# Nanobody recognition of a Lactobacillus PRD domain protein

Target, a PRD domain protein from Lactobacillus: MKVELYKEFQKYIAKSNYKDELRRVMVYVVSLIHQNKLHPSDIETQILGNHLSEMVNRAKNGKKLEKVDKKIFAKVSQQSLEMSQQVVDFIDNNIGKIAESEKYVLSIHFENMKLD

Starting binder, a 122-residue nanobody: QVQLQESGGGLVQAGGSLRLSCAKSGRSLRTFIMGWFRQAPGKEREFVAAITLRSGSTNYADSVKGRFTILRDKGMNTAYLQMNSLEPEDTAVYYCAASLQYFFTEDNVNFWGQGTQVTVSS

Co-folded model of the target and the binder:
């Protein structure tokens, strides 16, 4: 299947100091979104694009996101947490190490894409 | 898109109370956090209070702790700010805010209300 990036993702790639890395992450994330049958709105792709750019920046610069209170995420679906873990694993293996908290913060973005 | 409508502002004497309401409507996006910022004349807009809609977890600016309480309804479409023991320094335009993401800062707020004036007279 041919993966096309969201319009808002391409804007963040254009601004990025790590264009190749960000593009690779974004292609992977679009694939996960399609595999999981999610249909984000334009505003959701804009917000996610910014967040992915920040994740790549942290990975490239060795910056660690602060710890989060995991209880805040107790009602986030297993699907959203698994998607987020896959993205974190991809970044860890291909770009640079990031904090465990990245899984939880990113999961909100996928959770918001689910239908009511 | 999400639309936010504030109500409940007005004029009150020092020591008094007001309750602000913010109703969320429009596109059915799952807002993660709702909250309030305020802007006094000649000052930058500042955080007041926030509530994570699904968990009910709250956070407050130090200047309002113990006096203000943020609440949400069960439908997660309305946030309330109960403001007690009001002081003249609380005079500001209060803005309802909503975020689709974990971080609740002025730069990360995704939707803003129009603002409601709160004036506390001595």
């Amino acid at each position: 299947m041919k993966v096309e990036l969201y319009k808002e993702f391409q804007k963040y790639i254009a601004k990025s100091n790590y264009k190749d890395e960000l593009r690779r992450v974004m292609v992977y994330v679009v694939s996960l979104i399609h595999q999981n049958k999610l249909h984000p709105s334009d505003i959701e792709t804009q917000i996610l694009g910014n967040h992915l750019s920040e994740m790549v920046n942290r990975a490239k610069n060795g910056k660690k996101l602060e710890k989060v209170d995991k209880k805040i995420f107790a009602k986030v679906s297993q699907q959203s947490l698994e998607m987020s873990q896959q993205v974190v694993d991809f970044i860890d293996n291909n770009i640079g190490k990031i904090a465990e908290s990245e899984k939880y913060v990113l999961s909100i973005h996928f959770e918001n894409m689910k239908l009511d | 898109q999400v639309q936010l409508q504030e109500s409940g502002g007005g004029l009150v004497q020092a020591g008094g109370s007001l309750r602000l309401s913010c109703a969320k409507s429009g596109r059915s996006l799952r807002t993660f956090i709702m909250g309030w910022f305020r802007q006094a004349p000649g000052k930058e807009r500042e955080f007041v209070a926030a509530i994570t809609l699904r968990s009910g977890s709250t956070n407050y600016a130090d200047s309002v702790k113990g006096r203000f309480t943020i609440l949400r309804d069960k439908g997660m479409n309305t946030a309330y700010l109960q403001m007690n023991s009001l002081e003249p320094e609380d005079t500001a335009v209060y803005y309802c805010a909503a975020s689709l993401q974990y971080f609740f800062t002025e730069d990360n707020v995704n939707f803003w209300g129009q603002g409601t004036q709160v004036t506390v007279s001595s």

The site combines hydrophobic helix residues of the target, including Ile43, Ile47, Ile72, Phe73, Val105 and Ile108, with polar groups such as Lys75, Glu111 and Asn112. All three nanobody CDR loops reach it. Numbering is sequential along each chain, not by an antibody scheme.

Every structure here is modeled, and every verdict on binding is a computed prediction rather than a measurement. Each design introduces substitutions into the best binder so far, called the reference, and is compared with it. The starting nanobody is the first reference.

## 1. Arg30Met and Tyr102Ile

In CDR1, Arg30 only grazes target Asn112 and Leu115; in CDR3, Tyr102 lies against target Val68, Phe73 and Val105. The design ranks far worse and is discarded. The model cannot place it reliably, so contacts offer no explanation, and either substitution could be responsible.

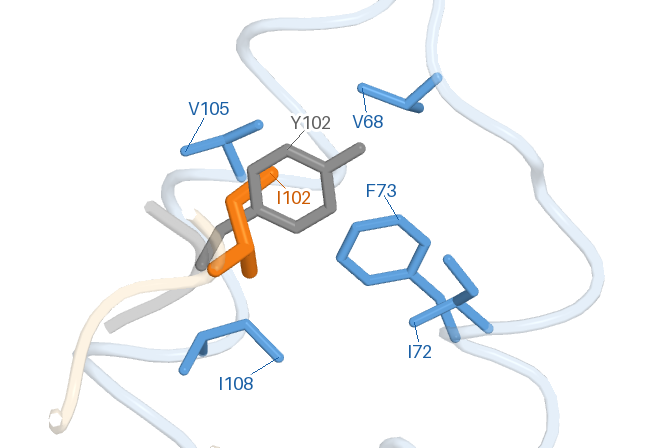
Tyr102Ile, superimposed on the earlier pose near target Val68, Phe73 and Val105, with the old side chain gray, the new one orange and target residues blue. Throughout, dashed lines are the polar contacts of just the one model drawn; the text counts only contacts that most of the models share.

## 2. Arg54Leu and Phe103Trp

Arg54 in CDR2 rests on target Lys75, hydrogen-bonds to its backbone and forms a salt bridge with Glu111. Phe103 in CDR3 contacts target Leu65 and Val105. The pair is predicted to strengthen binding greatly, and this design becomes the reference.

Leu54 makes nonpolar contact with target Lys75, Val76 and Glu111, while Trp103 extends to His51. Binder Arg30 now engages target Glu111 and Asn112, and binder Ser55 hydrogen-bonds to the backbone of target Ile72. Broader packing probably helps, but the two contributions cannot be separated.

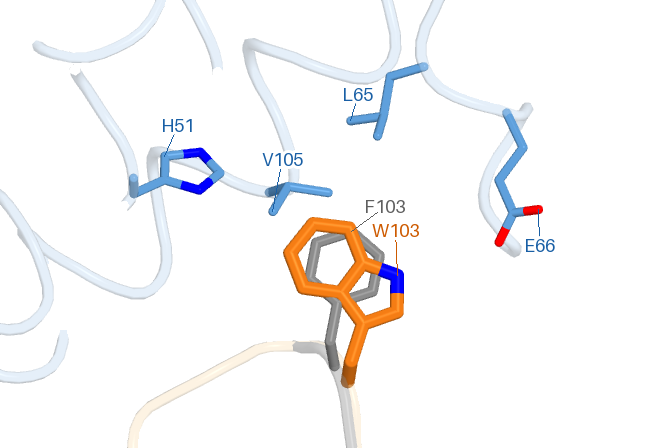
Phe103Trp beside target His51, Leu65 and Val105.

## 3. Arg30Gln

In the new reference, Arg30 forms salt bridges with target Glu111 and Asp116, hydrogen-bonds to the Glu111 backbone and leans on Asn112. Glutamine ranks worse and is not kept. It rests on target Leu115 instead, suggesting that a neutral amide cannot replace a positive charge beside these carboxylates.

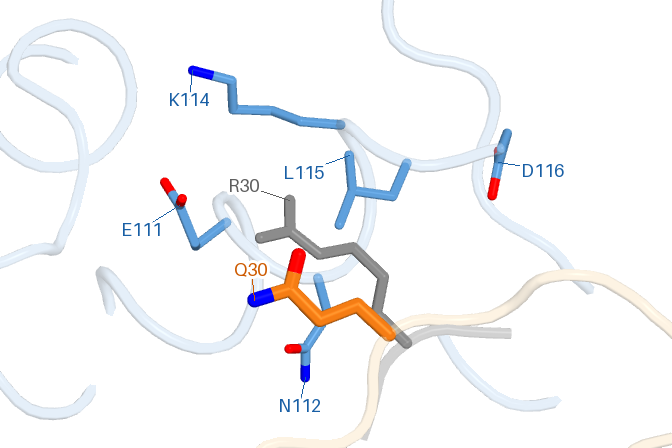
Arg30Gln with target Glu111, Asn112, Leu115 and Asp116.

## 4. Phe32Glu and Trp103Phe

Phe32 in CDR1 sits against target Ile72 and Ile108, and Trp103 covers target His51, Leu65 and Val105. The combination is predicted to be strongly deleterious, so the reference stands.

Both new residues barely reach the target, binder Arg30 loses its backbone hydrogen bond, and binder Arg72 approaches the like charge of target Lys75. A carboxylate is a plausible misfit between isoleucines, though the smaller ring at 103 may also contribute.

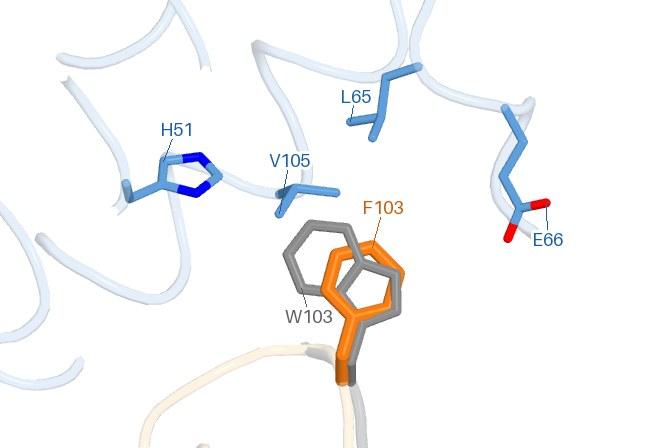
Trp103Phe near target His51, Leu65, Glu66 and Val105.

## 5. Arg30Ile and Leu54Thr

Arg30 pairs with target Glu111 and Asp116, while Leu54 contacts target Lys75, Val76 and Glu111. This design ranks far worse and is set aside.

The nanobody adopts a different pose. Ile30 meets target Ile108 and Leu115, Thr54 meets Phe73, and their backbones hydrogen-bond to target Asn112 and Asp69, respectively. These contacts apparently fail to make up for the original arrangement.

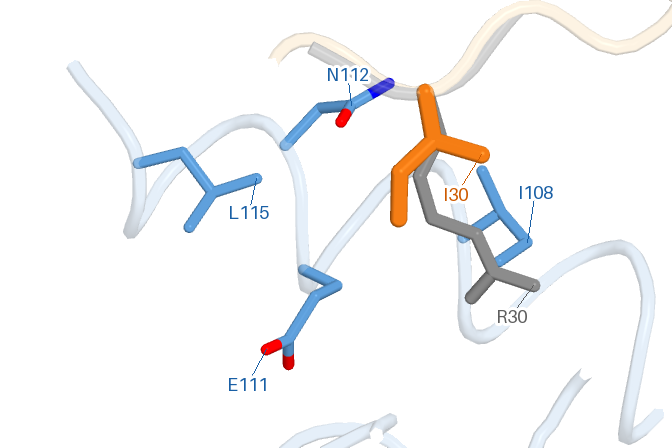
Arg30Ile near target Ile108, Glu111, Asn112 and Leu115, with the old binder superimposed on the new pose.

## 6. Phe32Tyr and Asn110Val

Phe32 contacts target Ile72 and Ile108, whereas Asn110 in CDR3 just brushes target Ile47. Together the substitutions are predicted to weaken binding sharply, and neither is retained.

Tyr32 keeps both isoleucine contacts and hydrogen-bonds to the target Ile72 backbone; Val110 settles against Ile47. However, binder Arg30 and Ser55 lose their hydrogen bonds to the target backbone. Local gains may come at the expense of neighboring interactions.

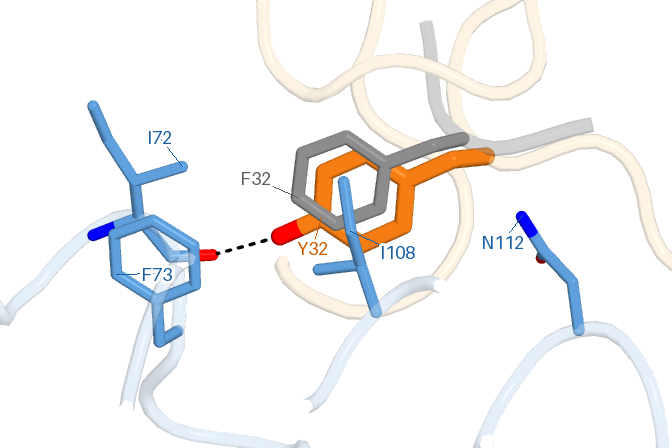
Phe32Tyr among target Ile72, Phe73, Ile108 and Asn112.

## 7. Thr31Leu and Phe111Tyr

Thr31 in CDR1 makes slight contact with target Asn112, and the binder's Phe111 in CDR3 rests on target Ile43. The pair is predicted to be about neutral, leaving the reference unchanged. Leu31 has no persistent partner and Tyr111 only skims target Ile43, which suggests that both positions are peripheral.

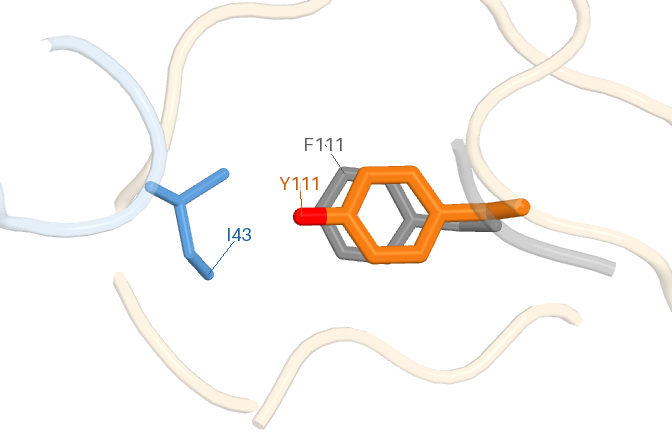
Phe111Tyr next to target Ile43.

## 8. Leu100Phe

Leu100 in CDR3 nestles against target Ile43 and Ile47, and its backbone hydrogen-bonds to target Asn112. With phenylalanine the design ranks far worse and is dropped. No dependable pose emerges; one possibility is that a rigid ring is too bulky for this space.

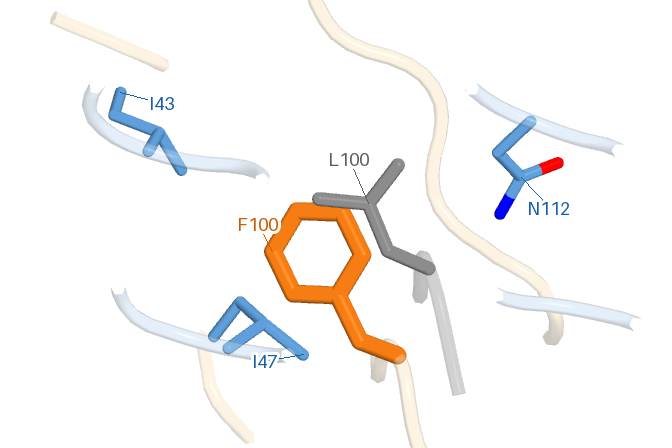
Leu100Phe with target Ile43, Ile47 and Asn112.

## 9. Thr52Val and Ser55Asp

Both CDR2 residues face target Ile72: Thr52 touches it lightly, while Ser55 lies against it and hydrogen-bonds to its backbone. The substitutions are predicted to weaken binding and are not adopted.

Val52 remains marginal, and Asp55 only grazes target Lys71 and Ile72. Aspartate lacks serine's hydroxyl donor, a likely cost, although its effect is not isolated.

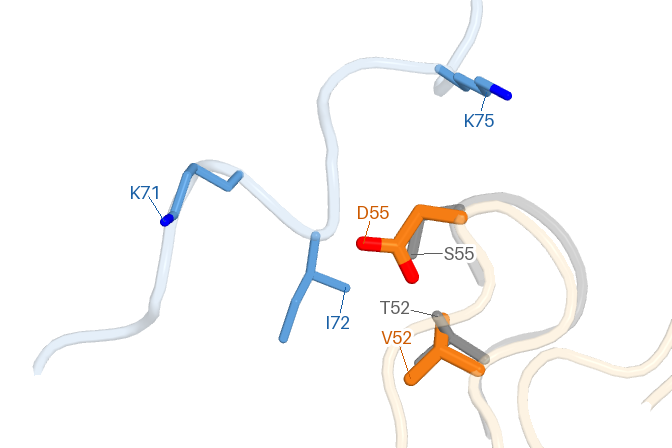
Ser55Asp and Thr52Val near target Lys71, Ile72 and Lys75.

## 10. Phe32Ile and Leu100Tyr

Phe32 covers target Ile72 and Ile108, and Leu100 covers target Ile43 and Ile47. The result ranks far below the reference, which stays in place. Its pose is unreliable. A ring at 100 echoes design 8, but losing the ring at 32 could matter too.

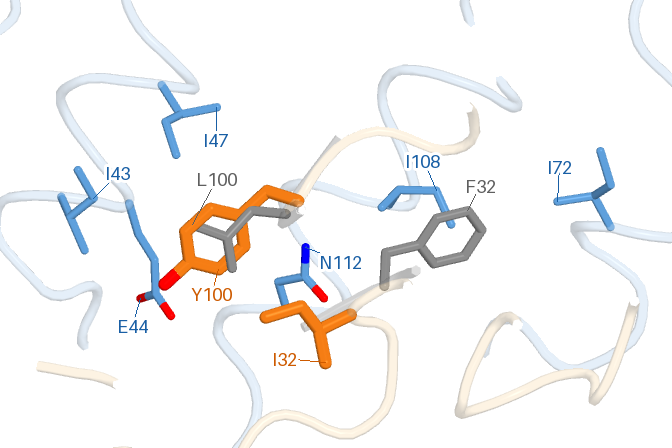
Leu100Tyr and Phe32Ile with target Ile43, Ile47, Ile72 and Ile108.

## 11. Arg30Ile

Here the substitution is made alone, at the arginine that bridges target Glu111 and Asp116. It is predicted to be strongly deleterious and is rejected. The model finds no convincing placement, consistent with a short hydrophobic side chain being unable to anchor this acidic patch. Leu54Thr is thus not needed to explain a loss like that in design 5.

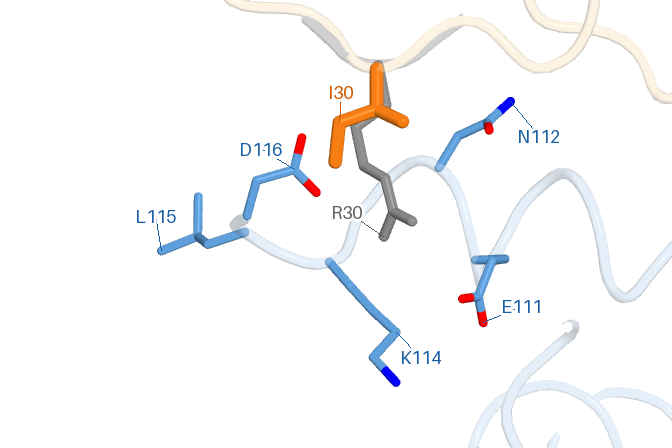
Arg30Ile, superimposed on the earlier pose beside target Glu111, Asn112 and Asp116.

## 12. Leu29Ile and Tyr102Gln

Leu29 in CDR1 contacts target Glu44, and Tyr102 spans target Val68, Phe73, Val105 and Ile108. The design ranks worse and goes no further.

Ile29 preserves its contact, but Gln102 reaches only target Val105, and binder Trp103 loses target His51 and Leu65. Removing the aromatic ring from this hydrophobic surface is the likelier cause.

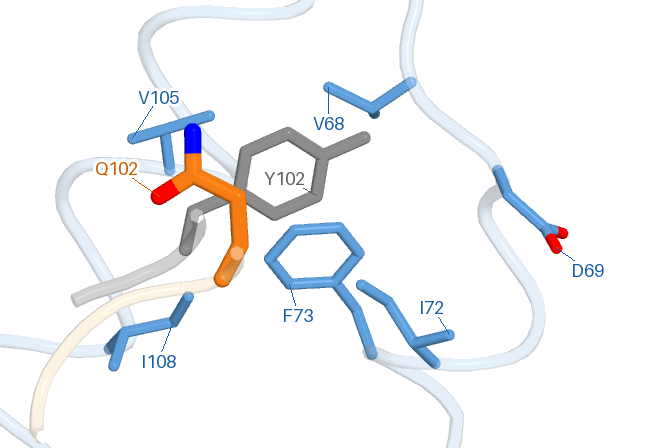
Tyr102Gln among target Val68, Phe73, Val105 and Ile108.

## 13. Asn110His

Asn110 lies at the fringe of target Ile47. Histidine here is predicted to weaken binding, so asparagine stays.

His110 contacts target Ile43 and Ile47, but binder Gln101 loses Ile47, and binder Arg30 and Ser55 each lose a hydrogen bond to the target backbone. As in design 6, closer packing here may displace more useful interactions.

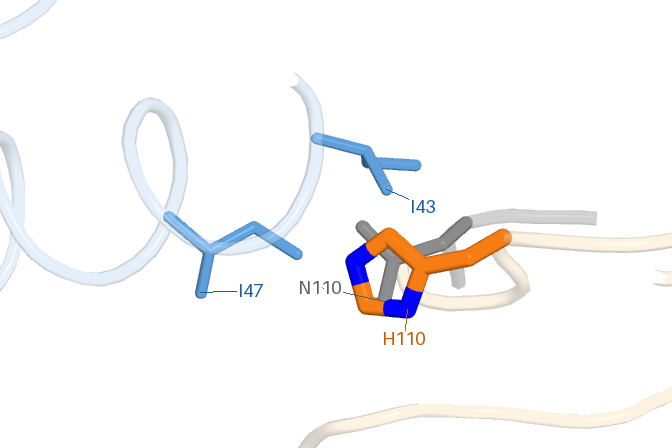
Asn110His beside target Ile43 and Ile47.

## 14. Leu54Phe

Leu54 fits against target Lys75, Val76 and Glu111. Phenylalanine ranks worse, and leucine is retained. The ring keeps target Val76 and Glu111 but misses Lys75, and neighboring binder Ser55 loses its hydrogen bond. Shape seems to matter here as well as hydrophobicity.

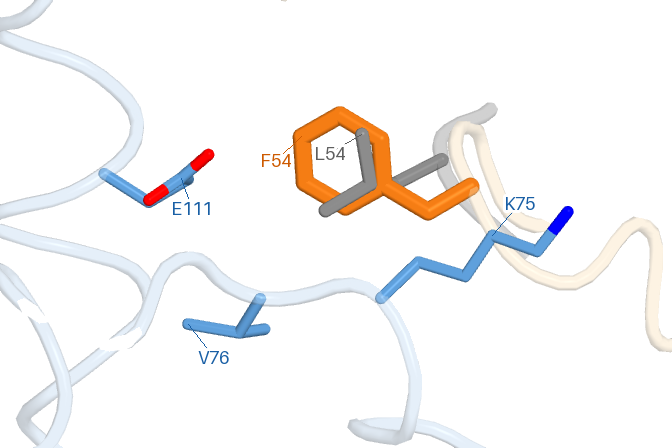
Leu54Phe with target Lys75, Val76 and Glu111.

## 15. Phe32Met

Phe32, the partner of target Ile72 and Ile108, is now changed alone. A large loss of binding is predicted, and the reference holds.

Met32 leaves both isoleucines and merely brushes target Asn112. As in design 4, binder Arg30 loses its backbone hydrogen bond and binder Arg72 nears target Lys75. The phenyl ring probably helps seat the surrounding loops.

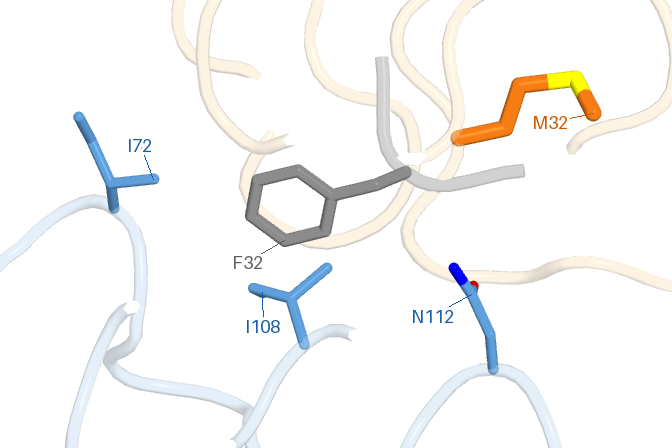
Phe32Met near target Ile72, Ile108 and Asn112.

## 16. Leu100Met

Leu100 contacts target Ile43 and Ile47, with a backbone hydrogen bond to target Asn112. Methionine is predicted to be beneficial, and this design takes over as the reference.

Met100 preserves those interactions and adds target Glu44, although binder Leu29 loses that contact. A flexible, unbranched chain may fit where the rings of phenylalanine and tyrosine do not.

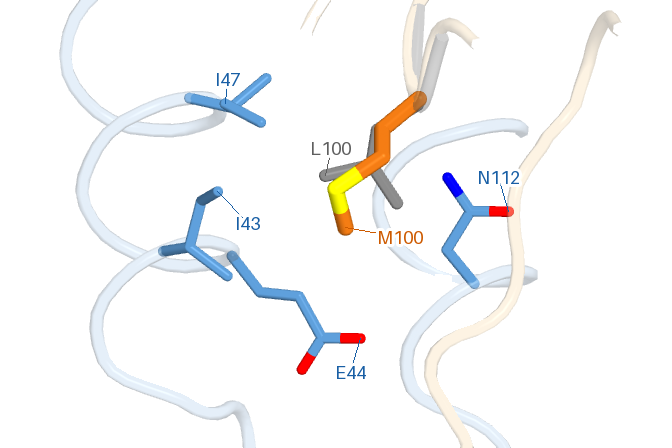
Leu100Met with target Ile43, Glu44, Ile47 and Asn112.

## 17. Arg30Glu

Arg30 now hydrogen-bonds to the backbones of target Glu111 and Lys114, alongside its salt bridges to Glu111 and Asp116. Reversing the charge ranks far worse, so arginine remains. Glu30 retains only a glancing contact with target Asn112, presumably because it cannot donate those hydrogen bonds and is repelled by the carboxylates.

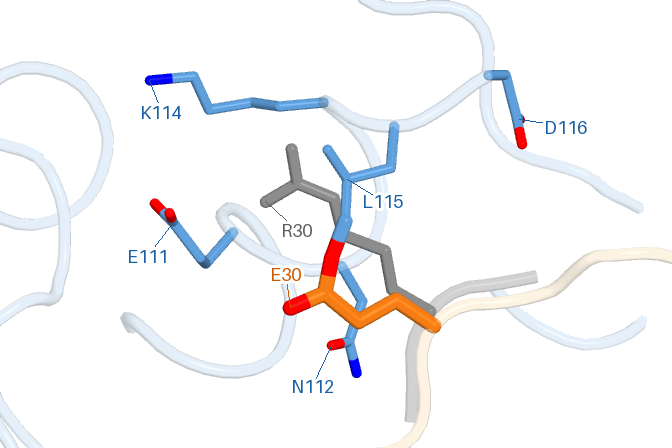
Arg30Glu near target Glu111, Asn112, Lys114 and Asp116.

## 18. Ser57Val and Gln101Gly

Ser57 in CDR2 scarcely reaches target Ile72, and Gln101 in CDR3 rests on target Ile47. The design ranks better, and both substitutions are carried forward.

Val57 packs against target Lys71 and Ile72. Gly101 gives up target Ile47 and lightly touches Ile108 and His109, while binder Leu29 regains target Ile43 and Glu44. Added nonpolar contact, greater loop freedom or both could account for the gain.

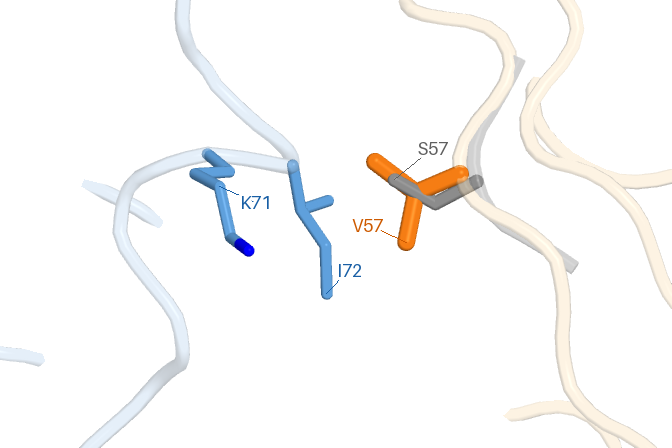
Ser57Val beside target Lys71 and Ile72.

## The resulting nanobody

Design 18 is the best overall, combining Arg54Leu, Ser57Val, Leu100Met, Gln101Gly and Phe103Trp. It ranks far better than the starting nanobody, and its interface is predicted with confidence.

Final sequence: QVQLQESGGGLVQAGGSLRLSCAKSGRSLRTFIMGWFRQAPGKEREFVAAITLLSGVTNYADSVKGRFTILRDKGMNTAYLQMNSLEPEDTAVYYCAASMGYWFTEDNVNFWGQGTQVTVSS

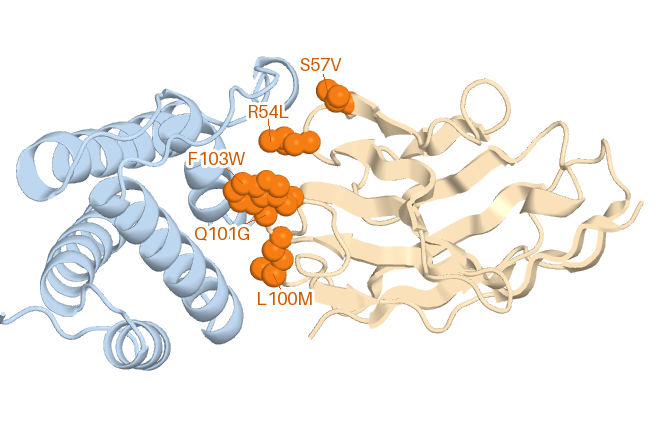
The final complex, with the target pale blue, the binder pale orange and side chains that differ from the start as orange spheres.

## What this target wants from a binder

The predictions favor broad hydrophobic coverage with a positively charged anchor. Binder Arg30 supplies that anchor at target Glu111 and the nearby backbone, and every replacement tried ranks lower.

Aromatic binder residues suit the central surface: Phe32 on target Ile72 and Ile108, Tyr102 over target Val68, Phe73, Val105 and Ile108, and Trp103 by target His51, Leu65 and Val105. Aliphatic chains are preferred at binder position 100, where methionine meets target Ile43 and Ile47, and at 54, where leucine meets target Lys75 and Val76. Binder Ser55 provides a hydrogen bond to the target Ile72 backbone. Val57 and Gly101 are favored as a pair, as are Leu54 and Trp103.

The models argue against rings at binder positions 54 and 100, against replacing Phe32, and against extra packing at 110 that costs hydrogen bonds elsewhere. They favor new contacts that leave the existing anchors in place.